Mutating an antibody Fv against a thioredoxin-like fold protein

The target is a thioredoxin-like fold domain-containing protein from an Oscillospiraceae bacterium.

Target sequence: MKKLKVFILKNCPYCIRAIAYINELVKENSAYADIEVEYIDERKDSAIADKYDYFYVPSFYIEEKKVFEGAIDKDGVRKILDKFI

Starting heavy (HC) and light (LC) chains, each numbered sequentially: VH: EVQLQESGPSLVKPSQTLSLTCSVTGDSSSDLDLSWIRKFPGNKLEYMGYIYVSGNTRYHPSLKSRISITRDTSKNQYYLQLNSVTTEDTATYYCASWDLDVWGAGTTVTVSS VL: DIVLTQSPATLSVTPGDSVSLSCRASQSIYKYLHWYQQKSHESPRLLIKYASELESGIPSRFSGSGSGTDFTLSINSVETEDFGMYFCQQASVRPPTFGGGTKLEIK

All structures and binding effects here are computed rather than measured, and may be mistaken.

The first mutant is HC W98F, in CDR-H3, where the tryptophan rests against target L9. Per the model, it probably lowers affinity. The phenylalanine touches target L9 and R43, while HC N56 loses its hydrogen bond to target D50. With contacts both gained and lost, the cause is unclear.

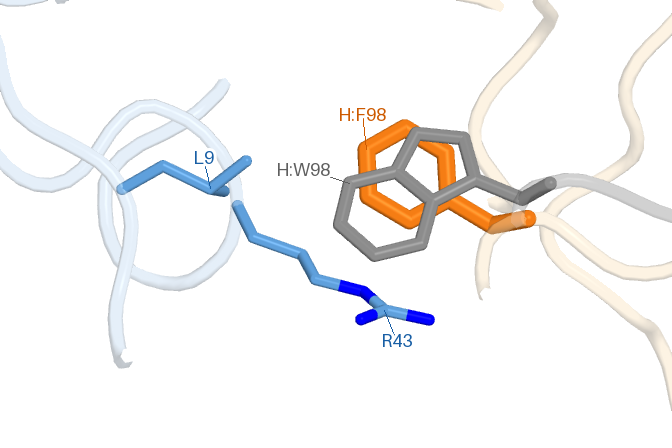
HC W98F near target L9 and R43, with the old side chain gray, the new one orange and target residues blue. These views use one predicted model apiece and draw its polar contacts as dashes; a bond that most other predictions lack is treated as absent in the text.

HC R58I and LC S92M come together. In CDR-H2, R58 hydrogen-bonds to the backbone of target A49, Y52 and Y54; in CDR-L3, S92 packs against target Y14 and shares a backbone hydrogen bond with it. Within the binder, the pair sharply decreases predicted affinity. No reliable binding pose emerges. Isoleucine cannot supply arginine's hydrogen bonds, though either mutation could be responsible.

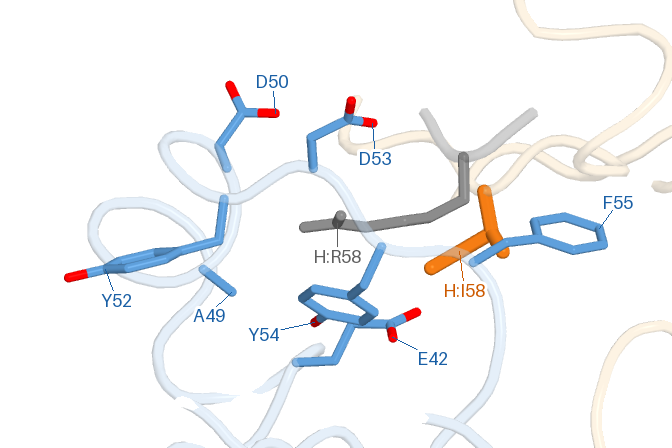
HC R58I, overlaid on the earlier pose, near target E42, A49, Y52 and Y54.

HC Y50W replaces a CDR-H2 tyrosine that hydrogen-bonds to target E42. If it is applied, binding is expected to go down steeply. The model cannot place this mutant with confidence; the larger indole may be hard to accommodate.

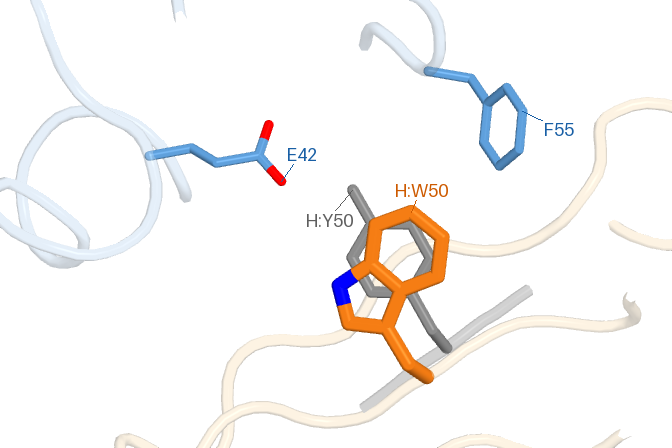
HC Y50W near target E42 and F55.

LC Y30R changes a CDR-L1 tyrosine that lies against target Y14 and R17 and hydrogen-bonds to the latter. With it introduced, predicted affinity falls a long way. The docking becomes uncertain, plausibly because an aromatic contact gives way to a positive charge facing another arginine.

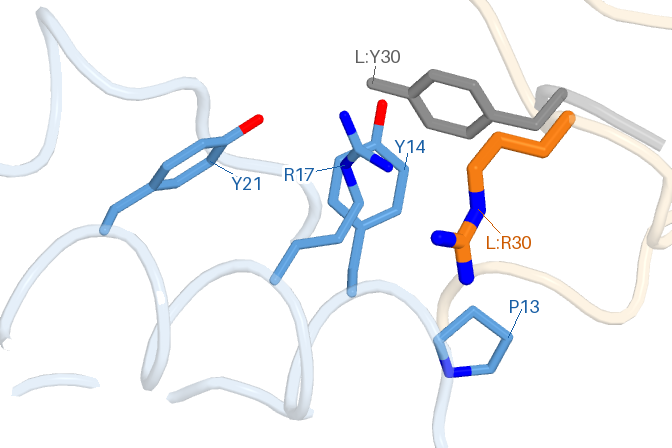
LC Y30R, overlaid on the earlier pose, near target P13, Y14 and R17.

Nearby, LC Y32S shortens a residue that sits against target P13. Per the model, it probably weakens binding. Serine keeps no stable contact with the target, suggesting that the ring is needed to reach the proline.

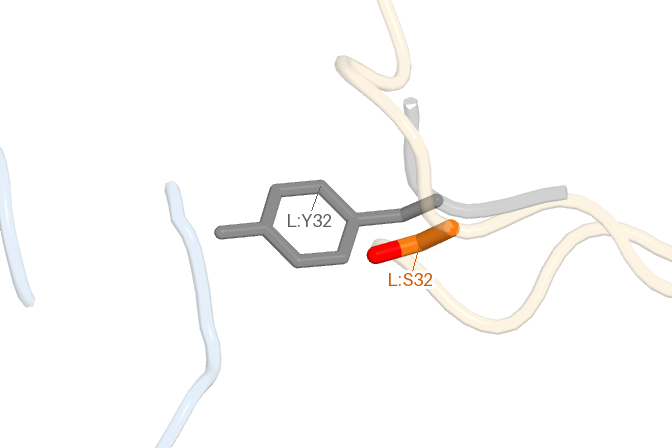
LC Y32S, with the old binder overlaid on the new pose and no target residue close enough to draw.

HC N56H alters a CDR-H2 asparagine that touches S46 and D50 on a target helix, hydrogen-bonding to D50. The change leaves the binder's modelled affinity about the same. Histidine reproduces those contacts, so it appears to be an equivalent substitute. The starting sequence remains the working design.

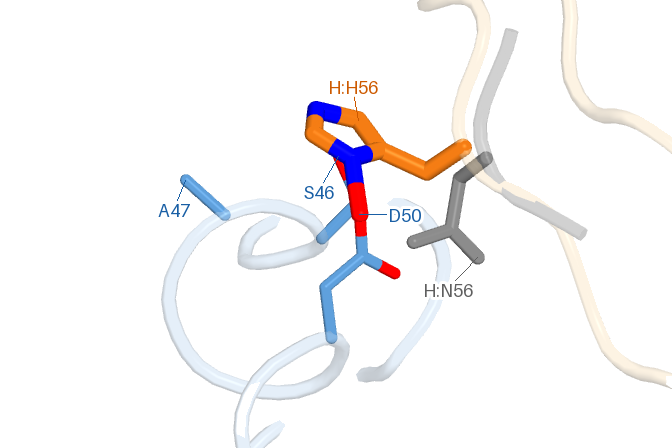
HC N56H near target S46, A47 and D50.

HC N56L/LC V93L pairs a leucine at that site with one in CDR-L3, where valine touches target Y14, Y56 and A71. If both are applied, binding is predicted to go up. HC L56 gives up the hydrogen bond but adds target A49 to its packing, while LC L93 keeps target Y14 and A71. Better nonpolar packing may explain the gain, though neither mutation can be credited alone. This becomes the working design.

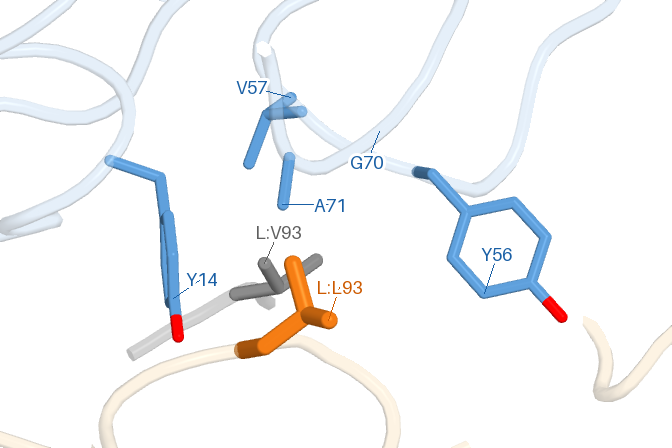
LC V93L near target Y14, Y56 and A71.

HC Y50W is now tried on this background, where the tyrosine still bonds to target E42. With tryptophan introduced, computed affinity falls. The indole packs against target F55, but HC R58 loses its bond to the target Y52 backbone and HC L56 leaves target A49. The bulk seems to disturb its neighbors.

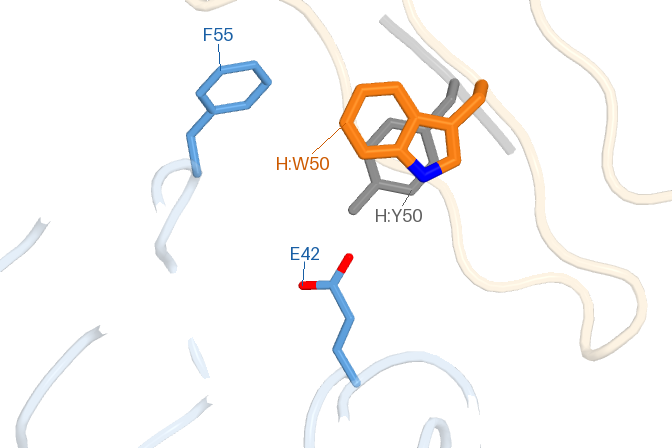
HC Y50W near target E42 and F55.

HC R58L replaces the arginine that bonds to the target backbone and lies against target Y54 and F55. Per the model, it probably lowers affinity greatly. No dependable pose is found, consistent with leucine having no side-chain donors for backbone carbonyls.

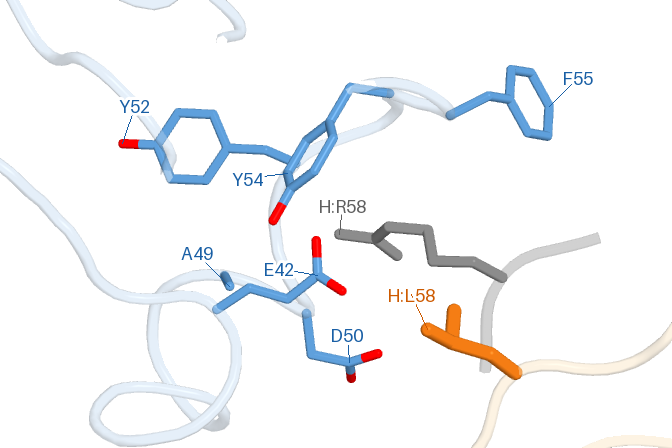
HC R58L near target A49, Y52, Y54 and F55.

HC R58W puts a large aromatic at the same backbone-binding position. This change strongly decreases the binder's predicted affinity. Again the pose is unresolved. A rigid indole presumably cannot imitate the reach and spread of arginine's hydrogen bonds.

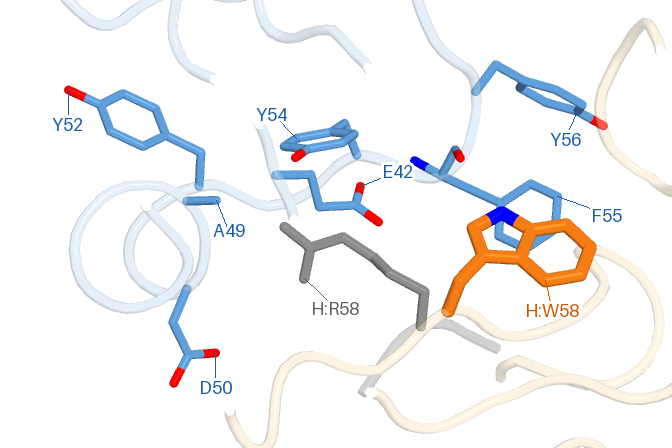
HC R58W, overlaid on the earlier pose, near target A49, Y52, Y54 and F55.

LC S92V changes a serine that now only grazes target C12, P13 and Y14. If it is applied, binding is expected to go down. Valine packs against target P13 and Y14 and regains the backbone bond to Y14, but LC Y30 loses target P13 and LC R94 loses a salt bridge to target E42. The branched side chain may nudge the surrounding loops out of place.

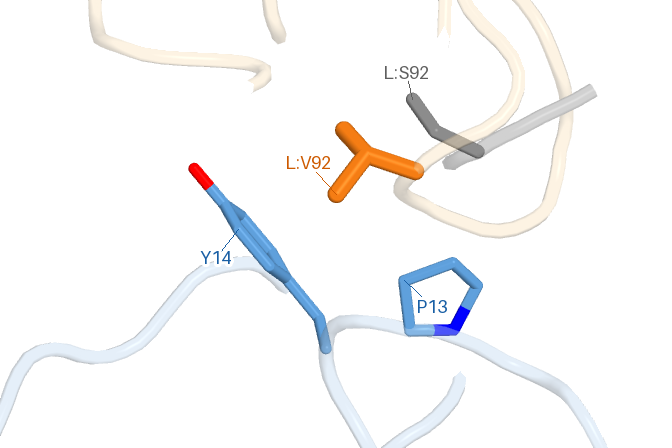
LC S92V near target P13 and Y14.

HC Y52K replaces a CDR-H2 tyrosine that hydrogen-bonds to target E42 and lies against E42 and R43. With lysine introduced, predicted affinity drops sharply. The complex has no trustworthy pose. Lysine could in principle pair with the glutamate, but it lacks the flat ring and may be repelled by target R43.

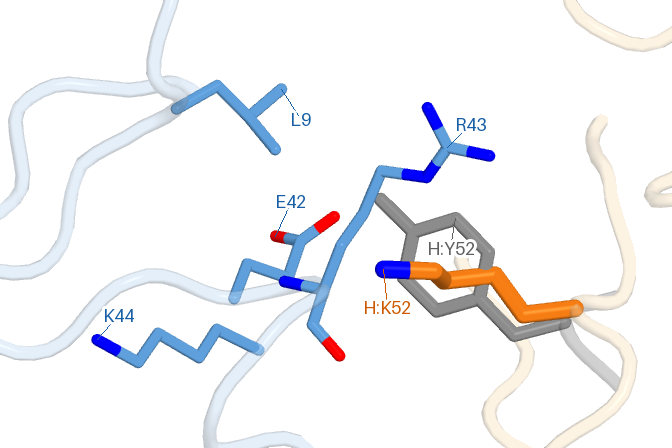
HC Y52K, overlaid on the earlier pose, near target E42, R43 and K44.

HC Y50F removes just the hydroxyl that bonds to target E42. Per the model, it probably boosts affinity. Phenylalanine only brushes E42, so the contacts do not explain the gain. Taken with the tryptophan mutants, it suggests that ring size matters more than the hydrogen bond. The working design takes up HC F50.

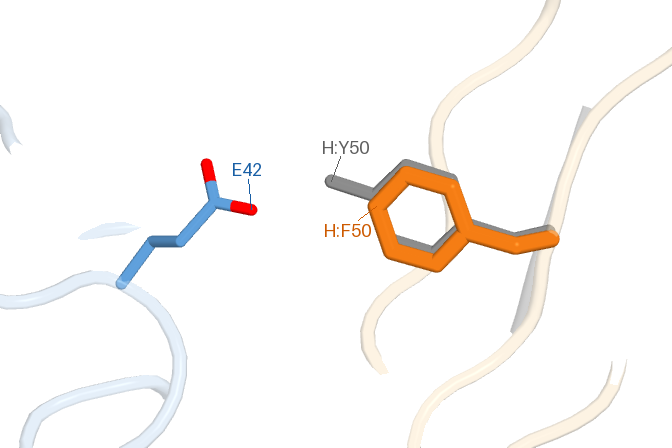
HC Y50F near target E42.

HC W98M swaps the tryptophan, now against target L9 and R43, for a flexible side chain. The change does not appreciably alter the binder's predicted affinity. Methionine makes no lasting target contact, so this packing seems dispensable, which leaves the earlier loss with phenylalanine unexplained. The working design keeps tryptophan.

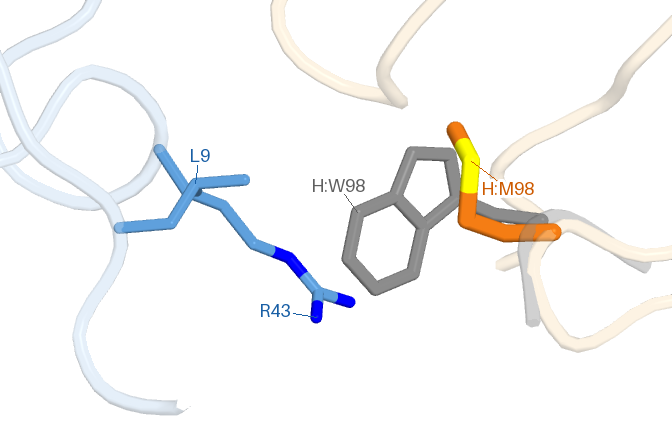
HC W98M near target L9 and R43.

HC R58G/LC Y30L removes the backbone-binding arginine along with the tyrosine that touches target P13 and bonds to target R17. If both are applied, modelled binding goes down steeply. Glycine hardly reaches target F55, and leucine only skims target P13. Both sites lose their hydrogen bonds and most of their packing, so the blame cannot be divided.

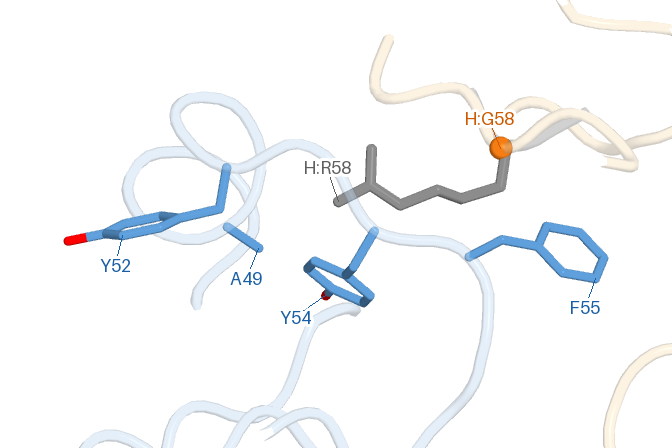
HC R58G near target A49, Y52, Y54 and F55.

LC S92A trims the hydroxyl from the serine, which in the working design rests on target Y14. With alanine introduced, predicted affinity rises. The same contact remains, so the reason is not evident, although a small nonpolar group may suit a spot where valine seemed too bulky. LC A92 joins the working design.

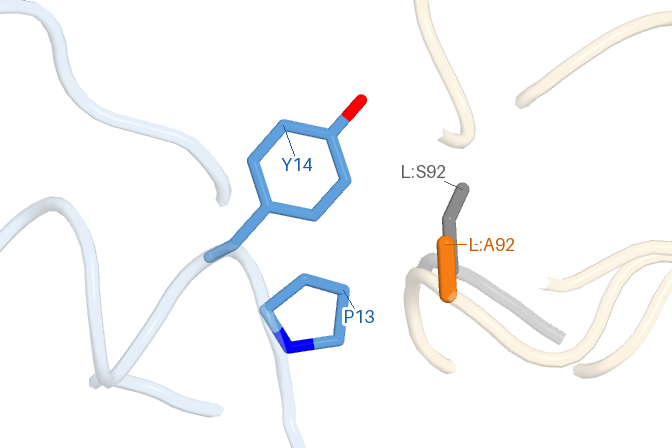
LC S92A near target P13 and Y14.

HC L56I exchanges the leucine against target S46, A49 and D50 for its isomer. Per the model, it probably lowers affinity substantially. Isoleucine misses target A49, and HC S54 loses its hydrogen bond to target S46. Asparagine, histidine and leucine all branch farther from the backbone, so isoleucine's early branch may fit poorly against this helix.

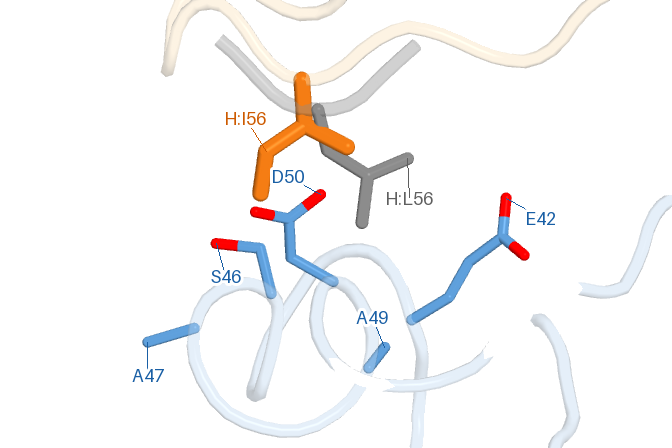
HC L56I near target S46, A49 and D50.

HC Y52S/W98F shrinks the tyrosine on target E42 and R43 and the tryptophan on target L9 and R43. Within the binder, the pair greatly decreases predicted affinity. Serine loses steady contact, and phenylalanine keeps only target R43. Losing the tyrosine probably matters, but W98F was unfavorable alone on the starting design, so both may contribute.

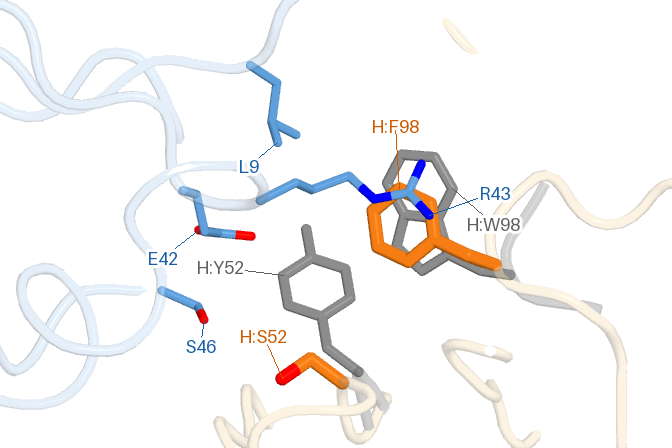
HC Y52S/W98F near target L9, E42 and R43.

The best design overall carries HC Y50F/N56L and LC S92A/V93L. It has a confidently modelled interface and is predicted to bind far better than the starting antibody.

Final sequences: VH: EVQLQESGPSLVKPSQTLSLTCSVTGDSSSDLDLSWIRKFPGNKLEYMGFIYVSGLTRYHPSLKSRISITRDTSKNQYYLQLNSVTTEDTATYYCASWDLDVWGAGTTVTVSS VL: DIVLTQSPATLSVTPGDSVSLSCRASQSIYKYLHWYQQKSHESPRLLIKYASELESGIPSRFSGSGSGTDFTLSINSVETEDFGMYFCQQAALRPPTFGGGTKLEIK

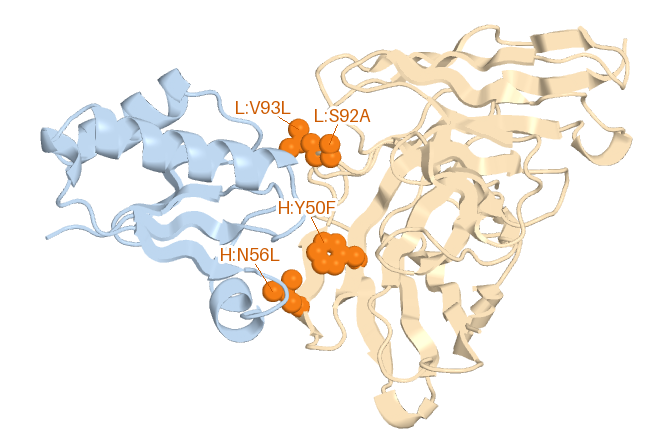
The final complex, with the target pale blue, the binder pale orange and the mutated side chains as orange spheres.

Against this target, the predictions favor keeping HC R58 to hydrogen-bond with the backbone of target A49, Y52 and Y54, and HC Y52 to engage target E42 and R43. Every mutant lacking either fares much worse. They also favor tyrosines at LC 30 and 32, covering the target helix at P13 and Y14. Salt bridges from HC D33, HC K64 and LC R94 to target R43, D53 and E42, respectively, support the modelled interface but go untested.

Around these anchors, the predictions favor modest nonpolar side chains: phenylalanine at HC 50, alanine at LC 92 and, as a pair, leucines at HC 56 and LC 93. HC 98 accepts tryptophan or methionine better than phenylalanine. They disfavor tryptophan at HC 50, beta-branched residues at HC 56 and LC 92, and positive charges at HC 52 and LC 30, where the target presents arginines of its own.